Side-chain replacements in a nanobody designed against a LysR family regulator

The target is a LysR family transcriptional regulator from Cyanophyceae, possibly a single domain of it: MFPFRQSFSGSCPHPNWDDLDFRHLKFAVAVAEQQSFVKAADHLQIDQGFLSRQIRLLEKRLGFELFDRRRRSPLTLTEAGKVFIKEACFILAHTQHAIESANKSIEAKKVV

The starting binder is a nanobody of 112 residues: EVQLVESGGGLVQAGGSLRLSCVASGISGRFLLMAWYRQPPGNERDWVATIALDDARYADSVKGRFTVSRDNAKNTLYLQMNSLEPEDTATYYCWDFFKNIWGQGTLVTVSS

The predicted pose of the binder on its target:
Amino acid sequence: MFPFRQSFSGSCPHPNWDDLDFRHLKFAVAVAEQQSFVKAADHLQIDQGFLSRQIRLLEKRLGFELFDRRRRSPLTLTEAGKVFIKEACFILAHTQHAIESANKSIEAKKVV
Amino acid sequence: EVQLVESGGGLVQAGGSLRLSCVASGISGRFLLMAWYRQPPGNERDWVATIALDDARYADSVKGRFTVSRDNAKNTLYLQMNSLEPEDTATYYCWDFFKNIWGQGTLVTVSS
């Protein structure tokens, strides 16, 4: 159990994973991959304004920015963004691996 | 349209080495999260390695023998396979996670 500074305005004084939507990891990585909110939204087949807003909300919950918006093209990652996007990529990849491993367990363990 | 094409497979003796290539074509942007999978004859597809940004993770069965790298200027992903064993015999596929595209595969046969 890690110590925290103290309780404050909310019942959850620090970000927790319950507040993070898993699909937002996919959004953030898509933006990083395309280096453009417009291109990422087109790839994801969603509204660009919605995507931009969801990324802003994610950054607010994380407490740091992922993208450096001072340059419009190509869109670049902040230093914290590089670290977070790398780990988000591995989380998504590991989720796929978990699904595949579970499927193999089902096939190997046939009902007798 | 984005396509992945694997090459570099072939017949090699146990203890030998091969380097596989996966060339991505068709579109600009980055390939942030890519993976190598393999399918042994008559078996399910198994995860081999994943690369995210500048870092890679490996299945235990290949760790220390296989190395993933990439050349972003050429949009090429590499799999260096050393100390090959007959159990490494499989069709090797590269996969882009977010674009959800697979190559057609390249066959590696390791003879004892």

The site is largely helical. It includes target residues V29 to Q35 and H43, and a long stretch from K82 to E107 where nonpolar I85, C89, F90, L92 and A93 lie among charged and polar neighbors. The binder's CDR1 and CDR3 approach target E33, its CDR2 lies against the region from K82 to F90, and its framework reaches target E100 and K104. Numbering is sequential along each chain and follows no antibody scheme. All structures and binding outcomes here come from prediction, and none has been measured. Each mutant is made from the running best, initially the starting binder, and compared with it.

The first mutant combines D55E in CDR2 with F98K in CDR3. Binder D55 packs on target K86 and F90 and forms a salt bridge with K86, while F98 rests on target E33 and hydrogen-bonds to H43 through the backbone. The calculation has no clear preference, and the running best stands. Both new residues keep these contacts, and K98 also packs on target H43. The longer E55 brings its charge near target E87, which may offset any gain.

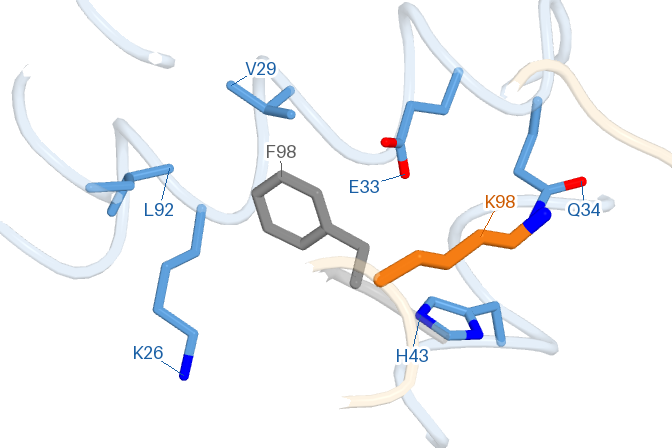
F98K near target E33 and H43, with the old side chain in gray, the new one in orange and target residues in blue. Each close-up shows one of several predicted models, with close polar atoms joined by dashes; the discussion ignores those that don't recur across predictions.

R30F and L33Y both fall in CDR1. Binder R30 makes a backbone hydrogen bond with target E33 and packs on Q35, and L33 lies on target C89 and A93. The pair is predicted to impair binding. Y33 adds target F90 to its contacts, but F30 finds no stable partner, and the framework loses its hold on target E100 and K104. These losses plausibly outweigh the extra packing.

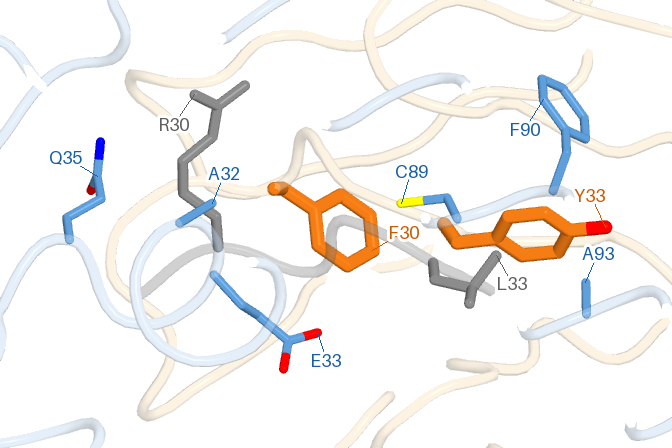
L33Y and R30F, with target E33, Q35, C89, F90 and A93.

The next mutant carries D54W, at a CDR2 position with no lasting target contact, and F98A, which removes the ring lying on target E33. It is disfavored by the calculation. No reliable pose emerges, so contacts cannot explain the result or assign it to either replacement.

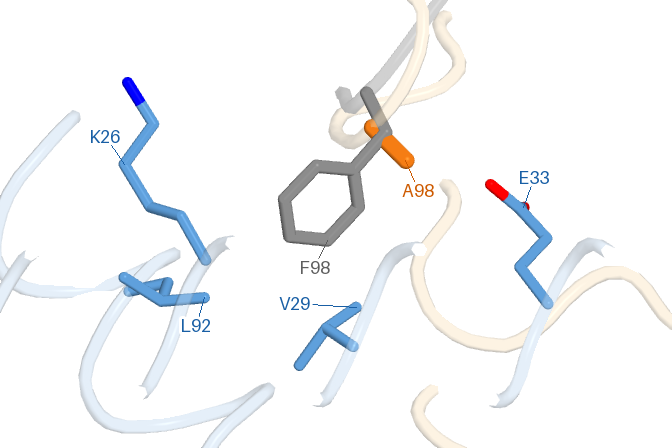
F98A, with target K26, V29, E33 and L92.

L33W enlarges the binder side chain on target C89 and A93, while D55F removes the carboxylate paired with target K86. Together they are predicted to impair binding severely. The binder cannot be placed with confidence, so crowding by tryptophan and the loss of a salt bridge remain only possible causes.

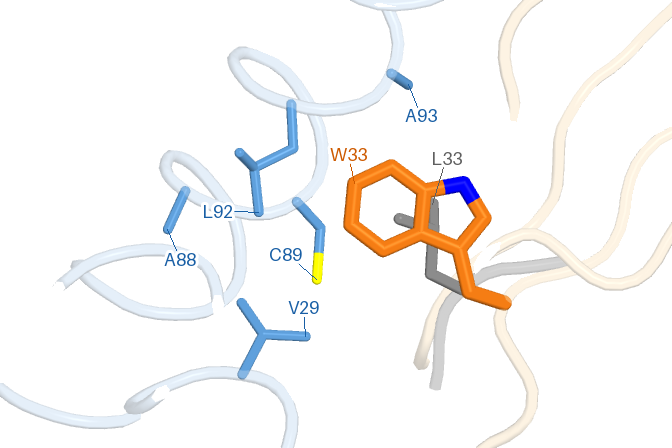
L33W, with target V29, C89, L92 and A93.

F97L alone replaces the CDR3 ring that packs on target L92. Predicted binding is essentially unchanged, and the replacement is not kept. L97 settles on target A93 and Q96 instead, suggesting that an aliphatic side chain can find comparable packing along this helix.

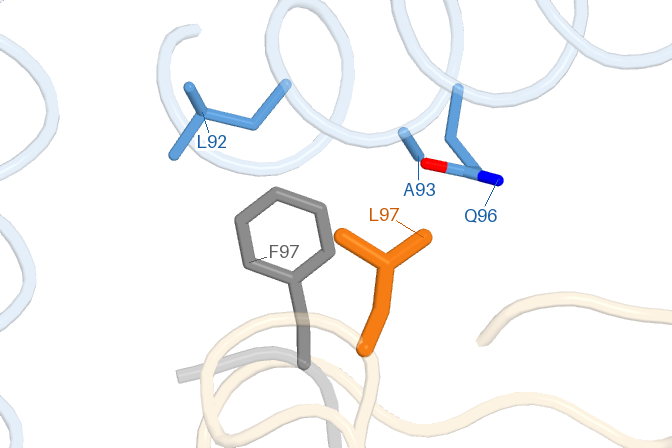
F97L, with target L92, A93 and Q96.

Also in CDR3, D96L removes a negative charge close to target E33, and F98V shrinks the residue touching target E33 and H43. The calculation neither favors nor disfavors this mutant. L96 makes no steady contact, and V98 keeps target E33 but loses the bond to H43. Relief of charge repulsion may be balanced by weaker contacts elsewhere.

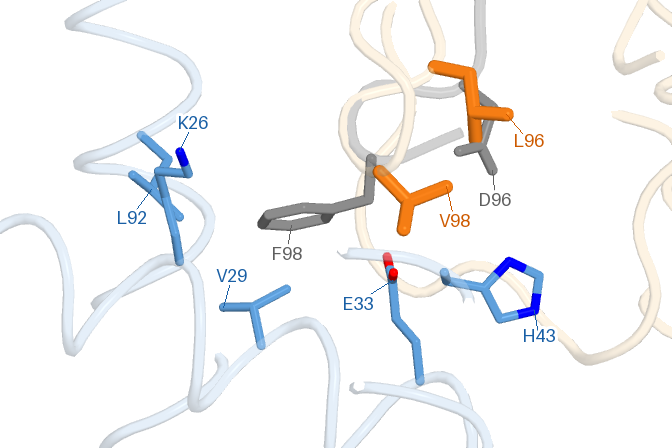
F98V and D96L, with target V29, E33, H43 and L92.

L53M changes the CDR2 residue lying against target K82, I85 and K86. It is predicted to improve binding and becomes the running best. M53 touches the same residues, so the contacts alone do not explain the gain. Its longer, flexible side chain may fit more closely against the isoleucine and the nonpolar stems of the lysines.

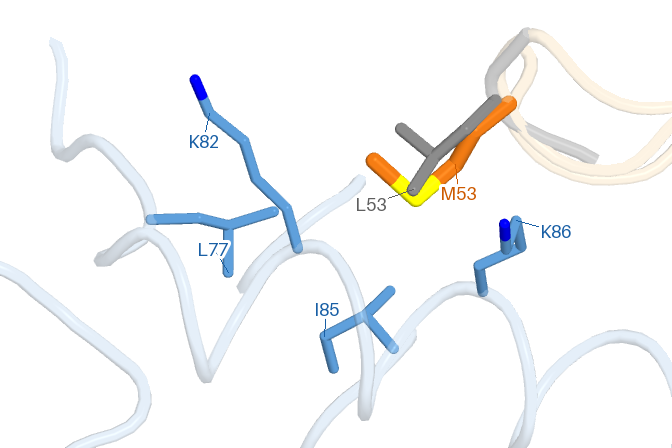
L53M, with target K82, I85 and K86.

G29E and R30S alter neighboring CDR1 residues. Binder G29 only grazes target E33, whereas R30 bonds to its backbone and packs on target Q35. The predicted effect is negligible, and neither is retained. E29 merely brushes target Q34 and K39, while S30 still hydrogen-bonds to the backbone of target E33. That bond may matter more than the arginine side chain.

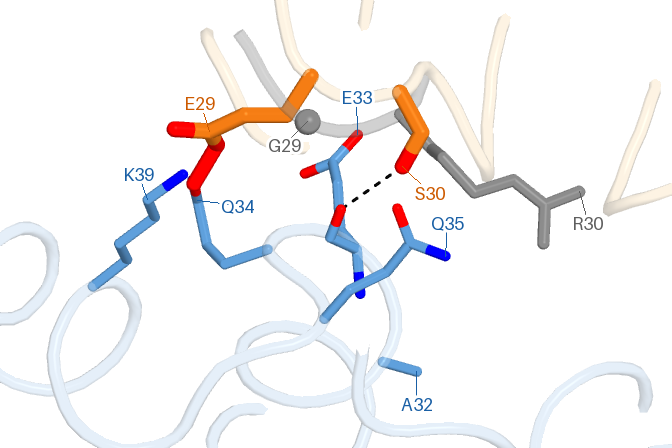
R30S and G29E, with target E33, Q34, Q35 and K39.

L32N in CDR1 is paired with T50A in CDR2. Binder L32 packs on target A32 and E33 and makes a backbone hydrogen bond to E33; T50 lightly touches target F90, A93 and H97. The calculation strongly disfavors the pair. N32 keeps the hydrogen bond but leaves target A32, and binder R30 loses its contacts as the loop rearranges. A polar amide may be a poor substitute for leucine's packing, though A50, which only skims target F90, could share the responsibility.

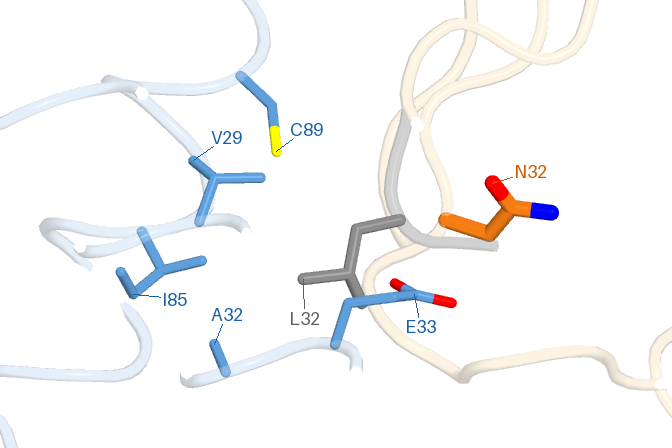
L32N, with target V29, A32, E33, I85 and C89.

M53V shortens the side chain on target K82, I85 and K86, and F98Y adds a hydroxyl to a ring that now contacts target V29, E33 and L92. Binding is predicted to be impaired. V53 reaches only target K86, while Y98 shifts to target A30, E33, H43 and L44. Insufficient reach at position 53 would fit the earlier gain from methionine, but the two effects are not separated.

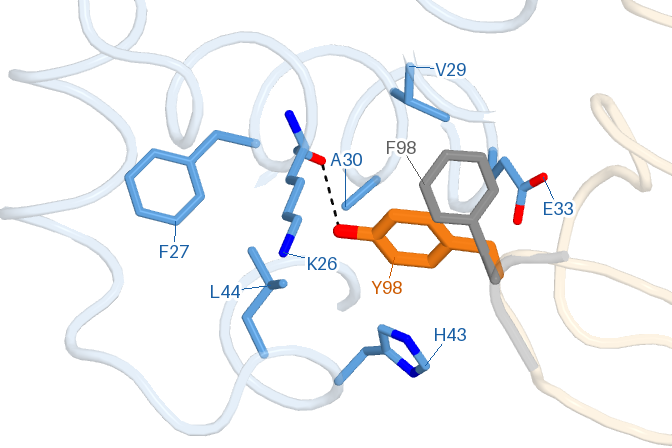
F98Y, with target V29, A30, E33, H43 and L44.

F31G removes a CDR1 ring that hardly touches target E33, and F97Y modifies the CDR3 ring on target L92 and Q96. This mutant is favored by the calculation, and both replacements join M53 in the running best. G31 makes a backbone hydrogen bond to target E33, binder R30 gains a further bond to it, and Y97 stays on target L92. Glycine may let the loop settle more closely around the glutamate, although neither replacement can be credited alone.

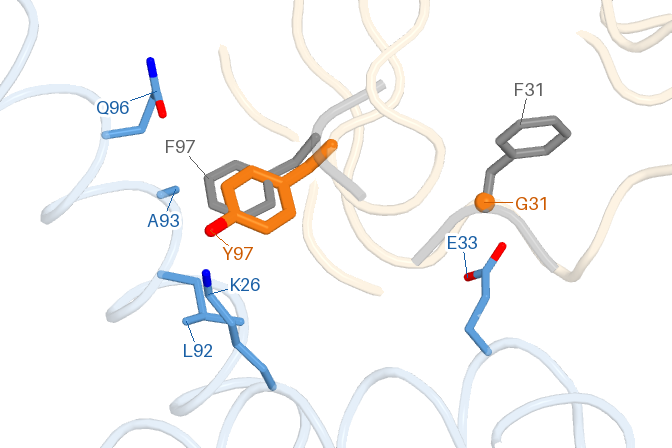
F97Y and F31G, with target E33, L92, A93 and Q96.

L33Y is now made by itself, replacing the leucine on target C89 and A93. It leaves predicted binding about the same and is set aside. Y33 spans target V29, C89 and L92, but binder Y97 moves from target L92 to A93, and binder K99 loses its salt bridge with target E33. The ring appears to trade one set of contacts for another.

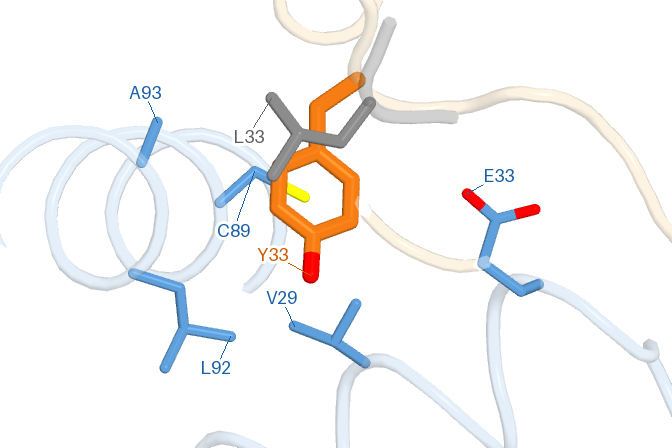
L33Y, with target V29, C89, L92 and A93.

L32V shortens the binder leucine that packs on target A32 and E33 and bonds to the latter. The calculation disfavors it. V32 still touches target E33, but both the packing on A32 and the backbone hydrogen bond disappear. Valine probably lacks the reach, and its branching next to the backbone may also alter the loop.

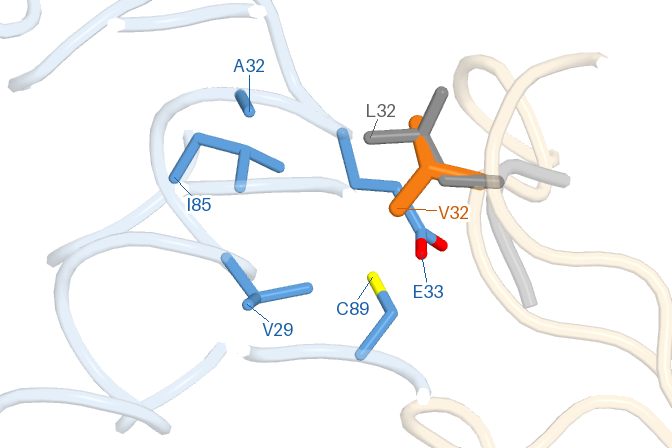
L32V, with target V29, A32, E33, I85 and C89.

G29F adds a ring where the binder grazes target E33, and L32P replaces the leucine on target A32 and E33. A large impairment of binding is predicted. F29 has no settled contact, P32 retains only packing on target E33, and binder R30 loses its hydrogen bonds. Proline has no backbone NH and restricts the chain, so it may disrupt this loop, though G29F could contribute.

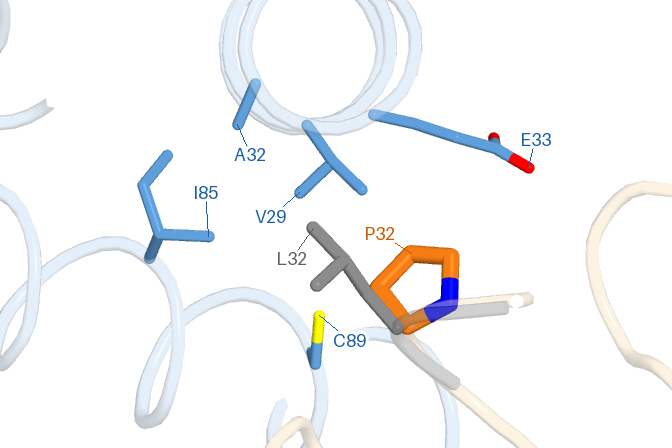
L32P, with target V29, A32, E33, I85 and C89.

A52T enlarges a small CDR2 residue against target F90, and Y97V reduces the CDR3 residue on target L92. The combination is heavily disfavored by the calculation. With no dependable pose, the cause is unresolved; threonine might crowd the target ring, or valine might be too short to pack.

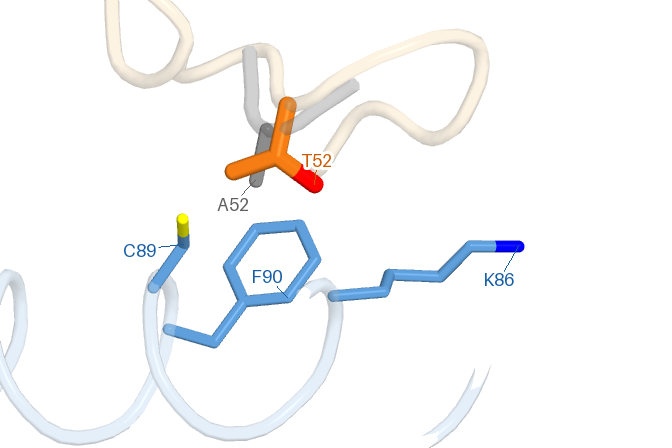
A52T, with target K86, C89 and F90.

L32V, at the contact with target A32 and E33, is next combined with Y97R, at the contact with target L92. This is predicted to impair binding greatly. R97 finds no steady partner, V32 only packs on target E33, and binder R30 and G31 each lose a hydrogen bond to that glutamate. Because the loss exceeds that from L32V alone, arginine seems poorly suited to the largely nonpolar surface facing position 97.

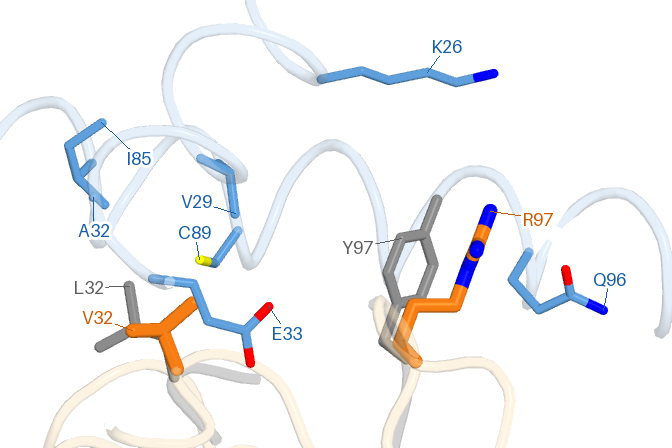
L32V and Y97R, with target A32, E33, C89 and Q96.

L33Y, replacing the leucine on target C89 and A93, is paired with N100K, at a CDR3 position without steady target contact. The calculation favors this mutant, which becomes the running best. Y33 again covers target V29, C89 and L92, and binder W95 gains a hydrogen bond to target Q96. Since L33Y alone was neutral on the same background, N100K appears to make the difference, at least alongside Y33. K100 makes no stable contact itself, so its role is presumably indirect and remains unexplained.

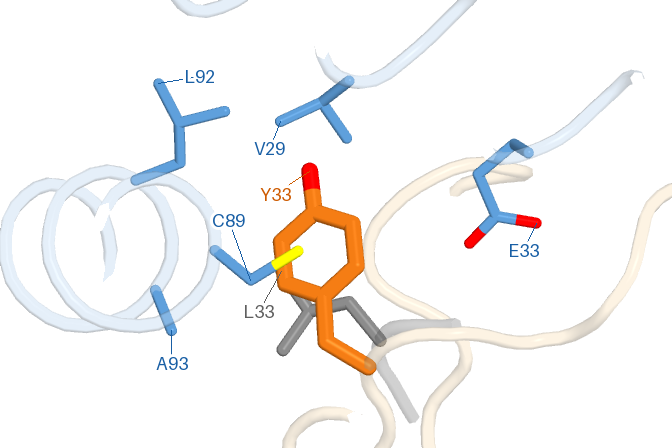
L33Y, with target V29, E33, C89, L92 and A93.

The best design overall carries F31G, L33Y, L53M, F97Y and N100K. It has a confidently modelled interface and is predicted to bind far better than the starting nanobody.

Its sequence is: EVQLVESGGGLVQAGGSLRLSCVASGISGRGLYMAWYRQPPGNERDWVATIAMDDARYADSVKGRFTVSRDNAKNTLYLQMNSLEPEDTATYYCWDYFKKIWGQGTLVTVSS

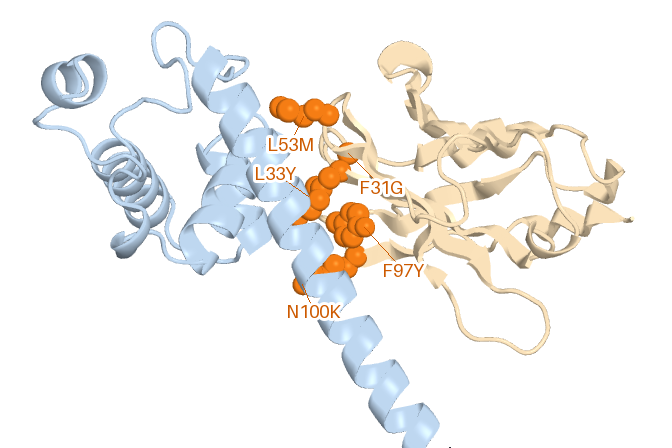
The whole final complex, with the target in pale blue, the binder in pale orange and side chains that differ from the start as orange spheres.

The predictions favor a binder whose CDR1 backbone, at positions 30 to 32, hydrogen-bonds to target E33. Leucine is preferred at 32, where it also reaches target A32, and glycine at 31 accompanies the improved arrangement. Target C89, L92 and A93 suit sizeable uncharged side chains, with leucine or tyrosine at binder position 33 and phenylalanine, leucine or tyrosine at 97. Position 98 is more permissive. In CDR2, a long, flexible nonpolar residue at 53 is favored against target K82, I85 and K86. The best design also keeps T50 and A52 on target F90, pairs binder D55, R57 and D46 with target K86, E87 and K104 respectively, and bonds binder Y37 to target E100, although none of these is tested alone. Binder K100 is favored in the company of Y33.

The clearest replacement to avoid is valine at binder position 32, followed by arginine at 97. On the weaker evidence of paired replacements, the predictions also argue against proline or asparagine at 32, valine at 53 or 97, threonine at 52, and large rings that displace the contacts of R30 or D55.